Shaping a nanobody against ribosomal protein L7/L12

The target is 50S ribosomal protein L7/L12 from Bacillota, or possibly one domain of it. Its binding site combines two strands with neighboring helices and loops.

Target sequence: MKTGLEGALSMLGLARRGGRVVSGDRAVLAACKSGQAQVILLARDASENTRRRFREAAARAGVAVQEVGDKVRFGEALGQSPRAVVAVTHRGFAKAVVERLASQPAGRPGGGEESLESD

Starting nanobody: QVQLVESGGGLVQAGDSLRLSCAASGRTFSNVGMGWFRQALGKEREFVAVIFRRDFIIYYTDSVKGRFTISRDNAKNTVYLQMNSLKPEDTAVYYCARARGLLIDESFKPEYYEYWGQGTQVTVSS

Modelled complex:
């Protein structure tokens, strides 16, 4: 089982093939409004305006946000062009993604990719 | 206005279990992260666990993984910390706290929490 960011991105790819991921601004906002979004991933290289927009949308919908990875890696995991924002729309897949992210070392899950050594 | 009241602390032996409760009043906590922190004598307050509205979004500090379980009961507006296999190193005042929002990345930091309980003492003797 892969862990950390790489494991989470692999799980996103699996969730995408299962129809349980939406990506891009319009689709993620719709998933928040409809109550389908279970967790939101925001690329760390997304613009500040994009990050603020989705933090606010998530707050209105009661959906937790993880700022992690980057647009290119999100796109590659989904077989798509770079994506600033992704929502997982299925509880089981959302849990699996979050669990893999939680295996990152140190107490800053939103930091850059690092080895499993302590900071 | 939110008030948080911890209960369930006490003196126990190493290896015992204890269940802490955090009752929230005022607004519901279902829209934000709810966390447990602890502070041992002479040390800074440290992160223990957090649970979000989606109750599968849960994080633990490494030293408690596999031994502690955070959970929530939205109907009772209460968060729990089940502490199994307690060790003397777990001795601390345990605080319940309510985060200002839903940013997972900030939920490990005491500064992200705007409401705090008064704490409940857990003492684990060998």
């Amino acid at each position: 089982m892969k862990t950390g960011l790489e494991g989470a991105l692999s799980m996103l790819g699996l969730a995408r093939r299962g129809g349980r991921v939406v990506s891009g601004d319009r689709a993620v906002l719709a998933a928040c409004k409809s109550g389908q979004a279970q967790v939101i991933l925001l690329a760390r290289d997304a613009s500040e305006n994009t990050r603020r927009r989705f933090r606010e949308a998530a707050a209105r919908a009661g959906v937790a946000v993880q700022e992690v990875g980057d647009k290119v890696r999100f796109g590659e995991a989904l077989g798509q062009s770079p994506r600033a924002v992704v929502a997982v729309t299925h509880r089981g897949f959302a849990k699996a993604v979050v669990e893999r992210l939680a295996s990152q070392p140190a107490g800053r899950p939103g930091g850059g990719e690092e080895s499993l050594e302590s900071d | 206005q939110v008030q948080l009241v911890e209960s369930g602390g006490g003196l126990v032996q190493a290896g015992d279990s204890l269940r802490l409760s955090c009752a929230a009043s005022g607004r519901t906590f279902s829209n934000v992260g709810m966390g447990w922190f602890r502070q041992a004598l002479g040390k800074e307050r440290e992160f223990v666990a957090v649970i979000f509205r989606r109750d599968f979004i849960i994080y633990y500090t490494d030293s408690v993984k596999g031994r502690f379980t955070i959970s929530r009961d939205n109907a009772k507006n209460t968060v729990y910390l089940q502490m199994n296999s307690l060790k003397p190193e777990d001795t601390a005042v345990y605080y319940c706290a309510r985060a200002r929002g839903l940013l997972i990345d900030e939920s490990f930091k005491p500064e992200y929490y705007e409401y705090w309980g008064q704490g409940t003492q857990v003492t684990v003797s060998s």

Numbering runs sequentially along each chain, not by an antibody scheme. Every structure and binding effect here is a computational prediction, not a measurement.

At the start, the binder's CDR3 runs alongside a target strand, with L102 and I104 making backbone hydrogen bonds to target V65. In CDR2, F56 lies against target Q38, R91, A94 and K95. Each mutant is compared with the parent, the best design so far.

Problem: Would the L102F mutant be preferred over the parent for engaging the target?

Solution: No; neither is predicted to bind better. Leucine touches target G62, V63 and A64, whereas phenylalanine touches A59 and G62. Both keep the backbone bond to V65, though binder R53 loses its hydrogen bond to target A61. The ring seems merely to exchange contacts, and the parent stays.

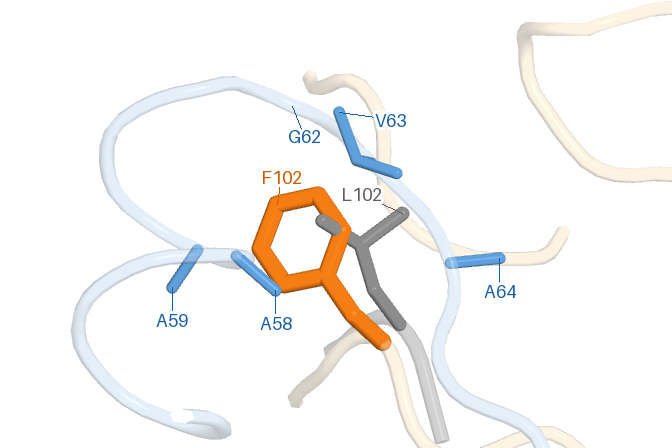
L102F, with the old side chain in gray, the new in orange, and target A58, A59, G62, V63 and A64 in blue. Throughout, dashed lines are the polar contacts of just the one model drawn; only those that persist from model to model count as bonds in the text.

Problem: How does F56Y fare against the target compared with the parent?

Solution: It is predicted to fare worse. Tyrosine adds a hydroxyl to the ring nestled among target Q38, R91, A94 and K95. That group may be hard to accommodate, but the mutant cannot be placed reliably, so its contacts are unknown.

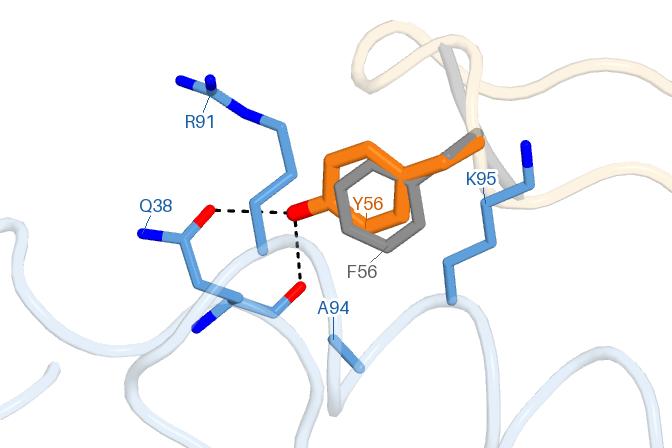
F56Y beside target Q38, R91, A94 and K95.

Problem: After F56N, does the nanobody bind more or less avidly?

Solution: Far less avidly, the prediction suggests. Small, polar asparagine probably cannot replace the ring's nonpolar contact with target A94 and the side chains around it. Again, no dependable binding geometry emerges, and F56 stays.

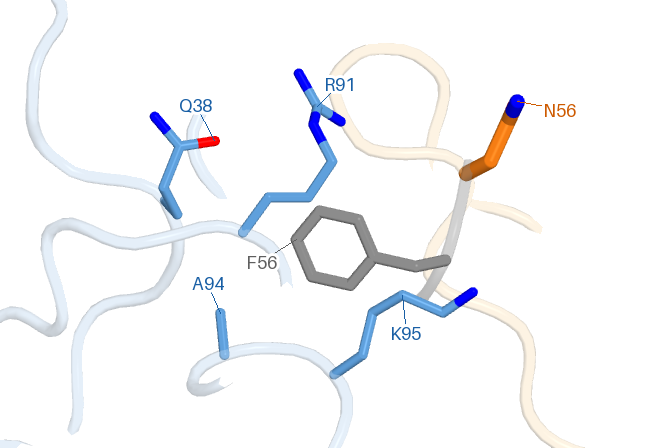
F56N beside target Q38, R91, A94 and K95.

Problem: What is the expected affinity change for N31T/K109R?

Solution: A decrease is expected. Neither N31 in CDR1 nor K109 in CDR3 consistently touches the target in the parent, and the mutant's placement is uncertain. The contacts offer no explanation, and the pair is dropped.

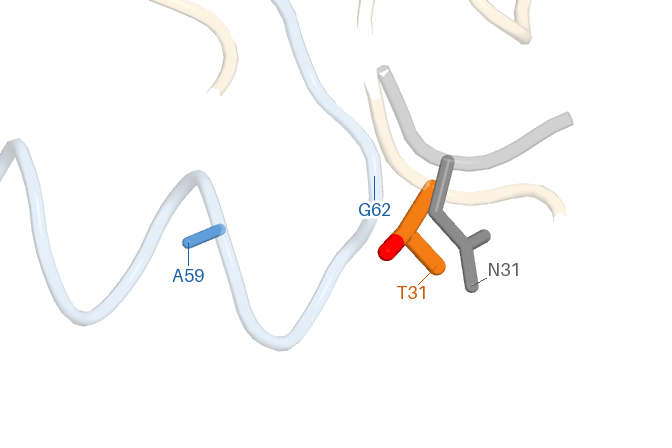
N31T near target A59 and G62.

Problem: With L102Q, is binding tightened or loosened?

Solution: Tightened, by the look of the model. Glutamine keeps leucine's contacts with target G62, V63, A64 and V65 and adds a hydrogen bond to the G62 backbone. Binder N31 also gains contact with target G62 and a bond to the R60 backbone, while binder Y59 leaves target V98. Pairing polar groups with exposed backbone plausibly helps. This mutant becomes the parent.

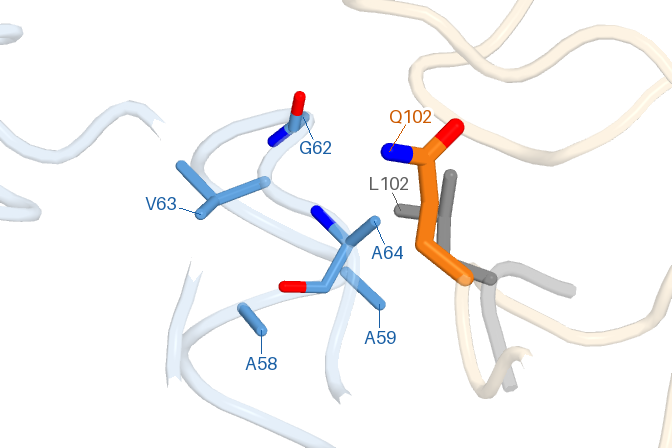
L102Q beside target A58, A59, G62, V63 and A64.

Problem: If R53P/D55E/Q102A goes into the binder, is the complex more or less stable?

Solution: Much more stable, as computed. In CDR2, proline keeps arginine's contact with target G62, while E55 gives up the salt bridge D55 makes with target R91. In CDR3, alanine retains the backbone bond to target V65 but trades glutamine's other contacts for A58 and A59 on the target helix. Proline may stiffen its loop, and alanine may fit the helix snugly, but no substitution can be credited alone. All three pass into the new parent.

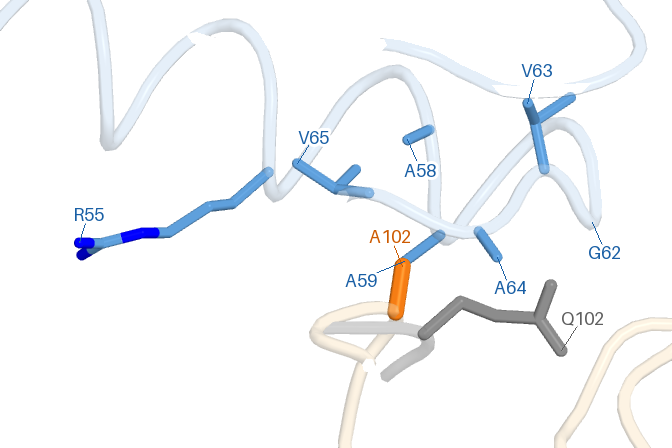
Q102A amid target residues including A58, A59, G62 and V65.

Problem: Would R54N/A102L/D105E be preferred over this parent?

Solution: No, the parent is predicted to bind better. Binder R54 hydrogen-bonds to target A37 and Q38, whereas asparagine bonds only to the Q38 backbone. Leucine touches target A59, G62 and V63, losing A58. E105 swaps aspartate's bond to target Q66 for one to the E67 backbone, bringing two negative charges together. Repulsion or the lost arginine could be costly, though the effects cannot be separated.

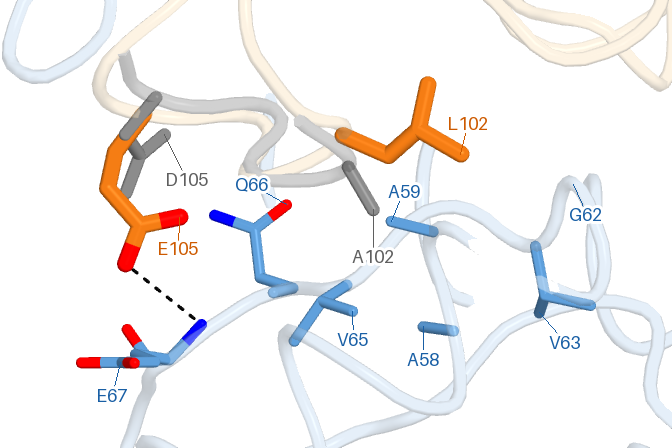
A102L and D105E with target A58, A59, G62, V63 and V65 to E67.

Problem: How does R54E/F56M fare compared with the parent?

Solution: Far worse, by prediction. The substitutions reverse a charge beside target Q38 and replace the aromatic ring against target A94 with a flexible chain. Either could unsettle CDR2, but the modelled complex is too uncertain to show new contacts.

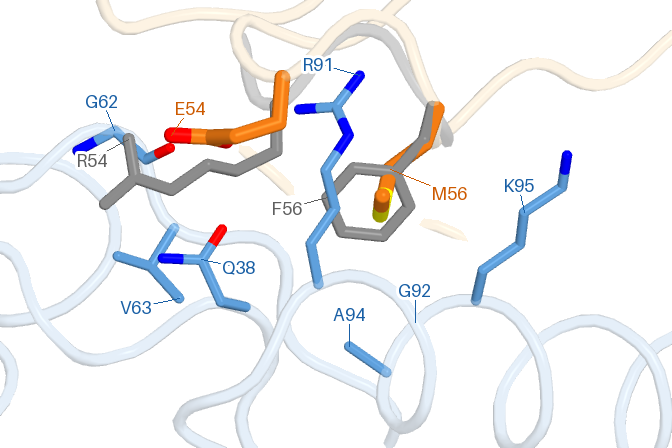
R54E/F56M laid onto the parent's pose, near target Q38, R91, A94 and K95.

Problem: After I57M, does the nanobody bind more or less avidly?

Solution: Much less avidly, the computation suggests. In CDR2, methionine keeps isoleucine's contact with target V39 and also reaches V98, while binder R54 stops resting against target Q38. These shifts hardly explain so large a loss; perhaps the rigid, branched shape of isoleucine matters.

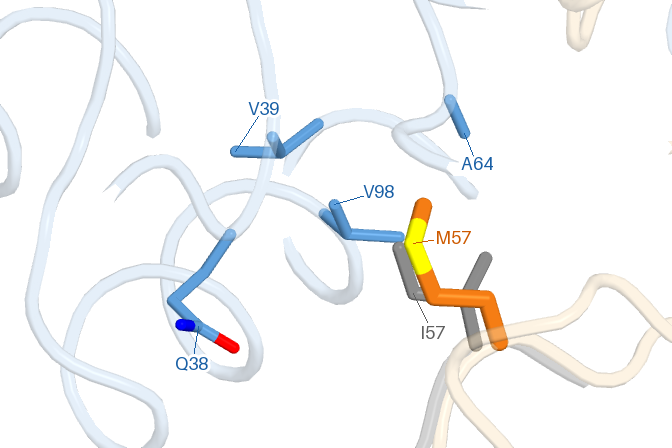
I57M beside target Q38, V39, A64 and V98.

Problem: What is the expected affinity change for K109R alone?

Solution: None to speak of is predicted. Both side chains are positive, and neither holds a contact with the target. Binder K65 moves away from the similarly charged target R108 without evident benefit, and the parent stays.

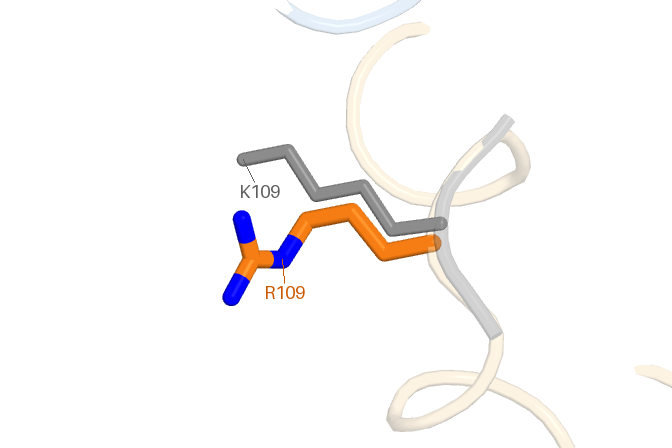
K109R, with no target residue close enough to draw.

Problem: With N31T alone, is binding tightened or loosened?

Solution: Seemingly neither, in the model. Asparagine rests on target G62, while threonine only grazes A59, R60 and G62, so that contact appears dispensable. N31T and K109R are thus each neutral on this parent, although unfavorable together on the starting design.

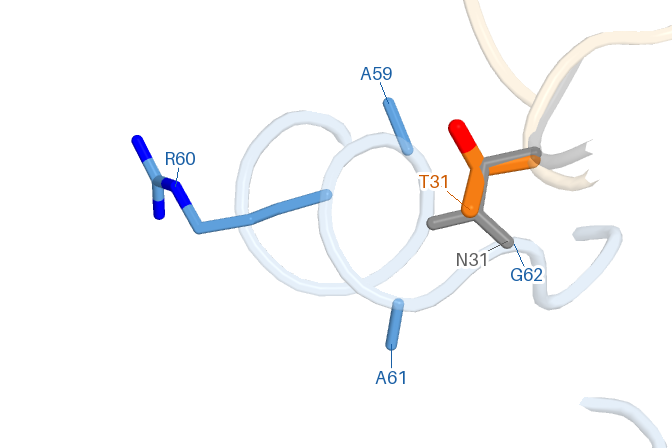
N31T near target A59, R60, A61 and G62.

Problem: If N31M goes into the binder, is the complex more or less stable?

Solution: About equally stable, as modelled. Methionine touches target A61 as well as G62, yet the added nonpolar contact brings no apparent gain. The parent keeps N31.

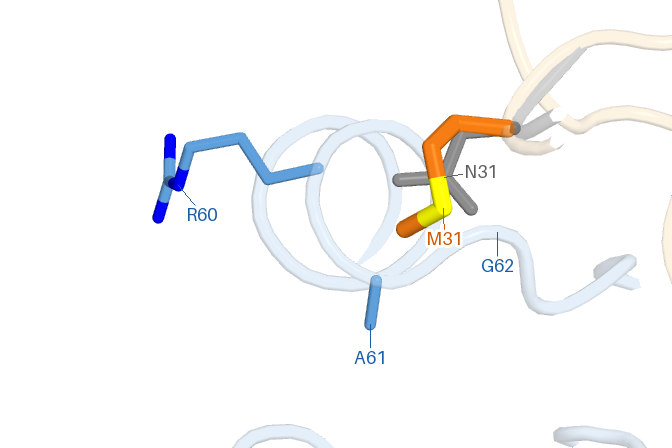
N31M near target R60, A61 and G62.

Problem: Would P53Q be preferred over the parent?

Solution: No, the parent is expected to bind better. Both residues touch target G62, and binder I57 even gains contact with target V98, so contacts do not account for the loss. It does fit the idea that proline holds CDR2 in a useful shape.

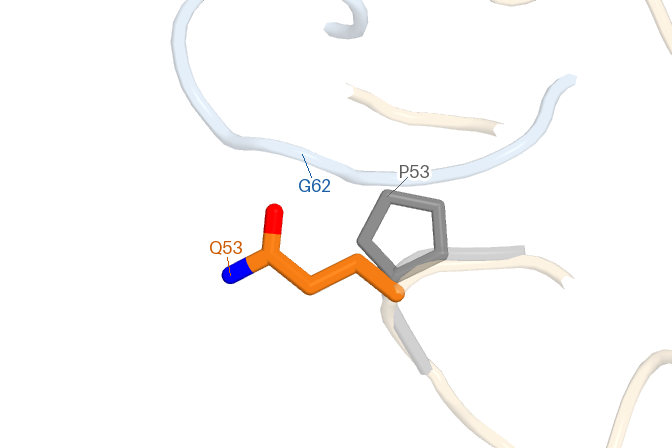
P53Q beside target G62.

Problem: How does A99L/K109R fare compared with the parent?

Solution: It is predicted to fare better. Neither CDR3 position steadily meets the target, before or after. Binder K65 moves away from target R108, but that also happens in neutral mutants. Since K109R alone is neutral on this parent, the gain points to A99L, by itself or together with R109, perhaps through internal support of the loop. Both substitutions are carried forward.

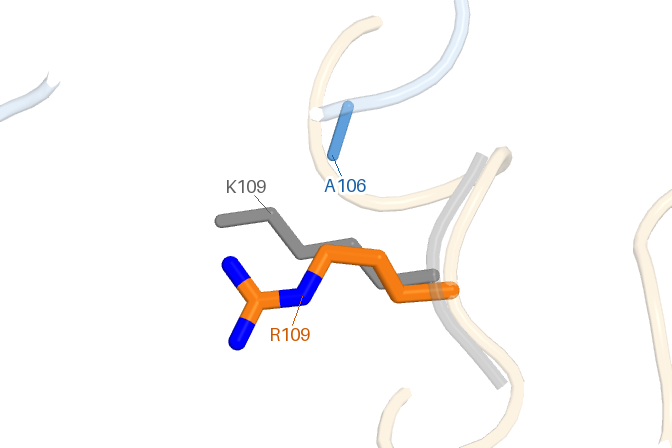
K109R near target A106.

Problem: After R54K/I104Y, does the nanobody bind more or less avidly?

Solution: Far less avidly, according to the model. Lysine still touches target Q38 but lacks arginine's bond to the A37 backbone. Tyrosine keeps the backbone bond to target V65 and contact with Q66, but loses isoleucine's close fit against A64 and V65. Binder D105 also loses its bond to target Q66. New contacts from binder Y59 to target V98 and A102 apparently cannot compensate, though neither substitution can be blamed alone.

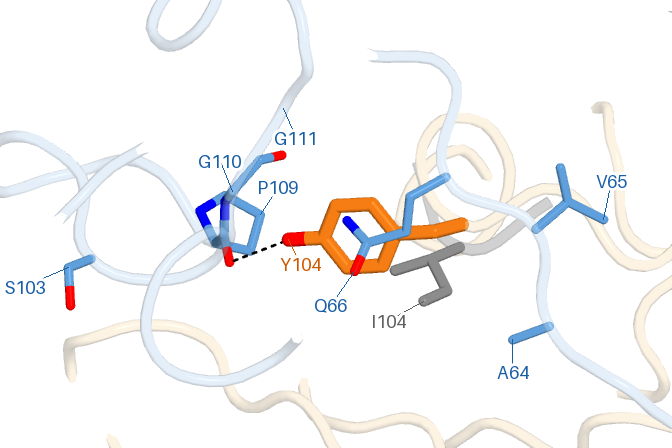
I104Y with target residues including A64, V65, Q66 and S103.

The best design overall carries R53P/D55E/A99L/L102A/K109R relative to the start. It is predicted to bind far better, with a confidently modelled interface.

Final nanobody: QVQLVESGGGLVQAGDSLRLSCAASGRTFSNVGMGWFRQALGKEREFVAVIFPREFIIYYTDSVKGRFTISRDNAKNTVYLQMNSLKPEDTAVYYCARLRGALIDESFRPEYYEYWGQGTQVTVSS

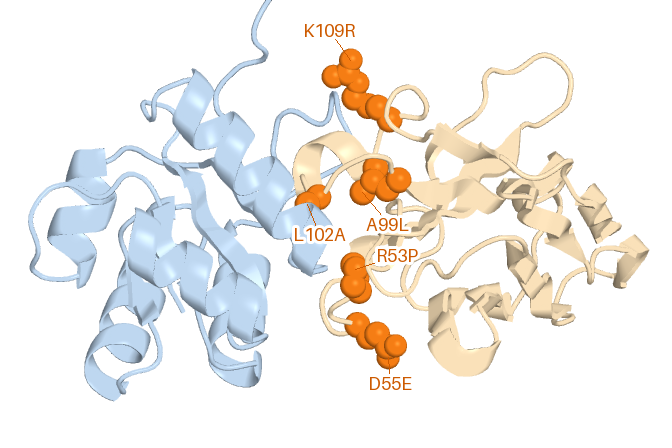
The final complex, with the target pale blue, the binder pale orange and side chains that differ from the start as orange spheres.

What, then, does this target want? The predictions favor a CDR3 whose backbone pairs with target V65 through positions 102 and 104. Binder position 102 accepts varied side chains: glutamine improves on leucine, and the best design places alanine against target A58 and A59. Nonpolar L103 and I104 cover the target strand, D105 hydrogen-bonds to target Q66, and F108 lies against target S103 to P105.

In CDR2, the predictions favor phenylalanine at 56, branched isoleucine at 57 and proline at 53, with F52 against target A64 and R54 reaching the backbone of target A37. Away from the contacts, leucine at binder position 99 appears helpful, while 31 and 109 tolerate the single substitutions tried.

They disfavor added polarity at binder position 56, methionine at 57 and glutamine at 53. Replacing R54, enlarging I104 or extending an acidic side chain toward target E67 also looks unwise, although each is seen only alongside other substitutions.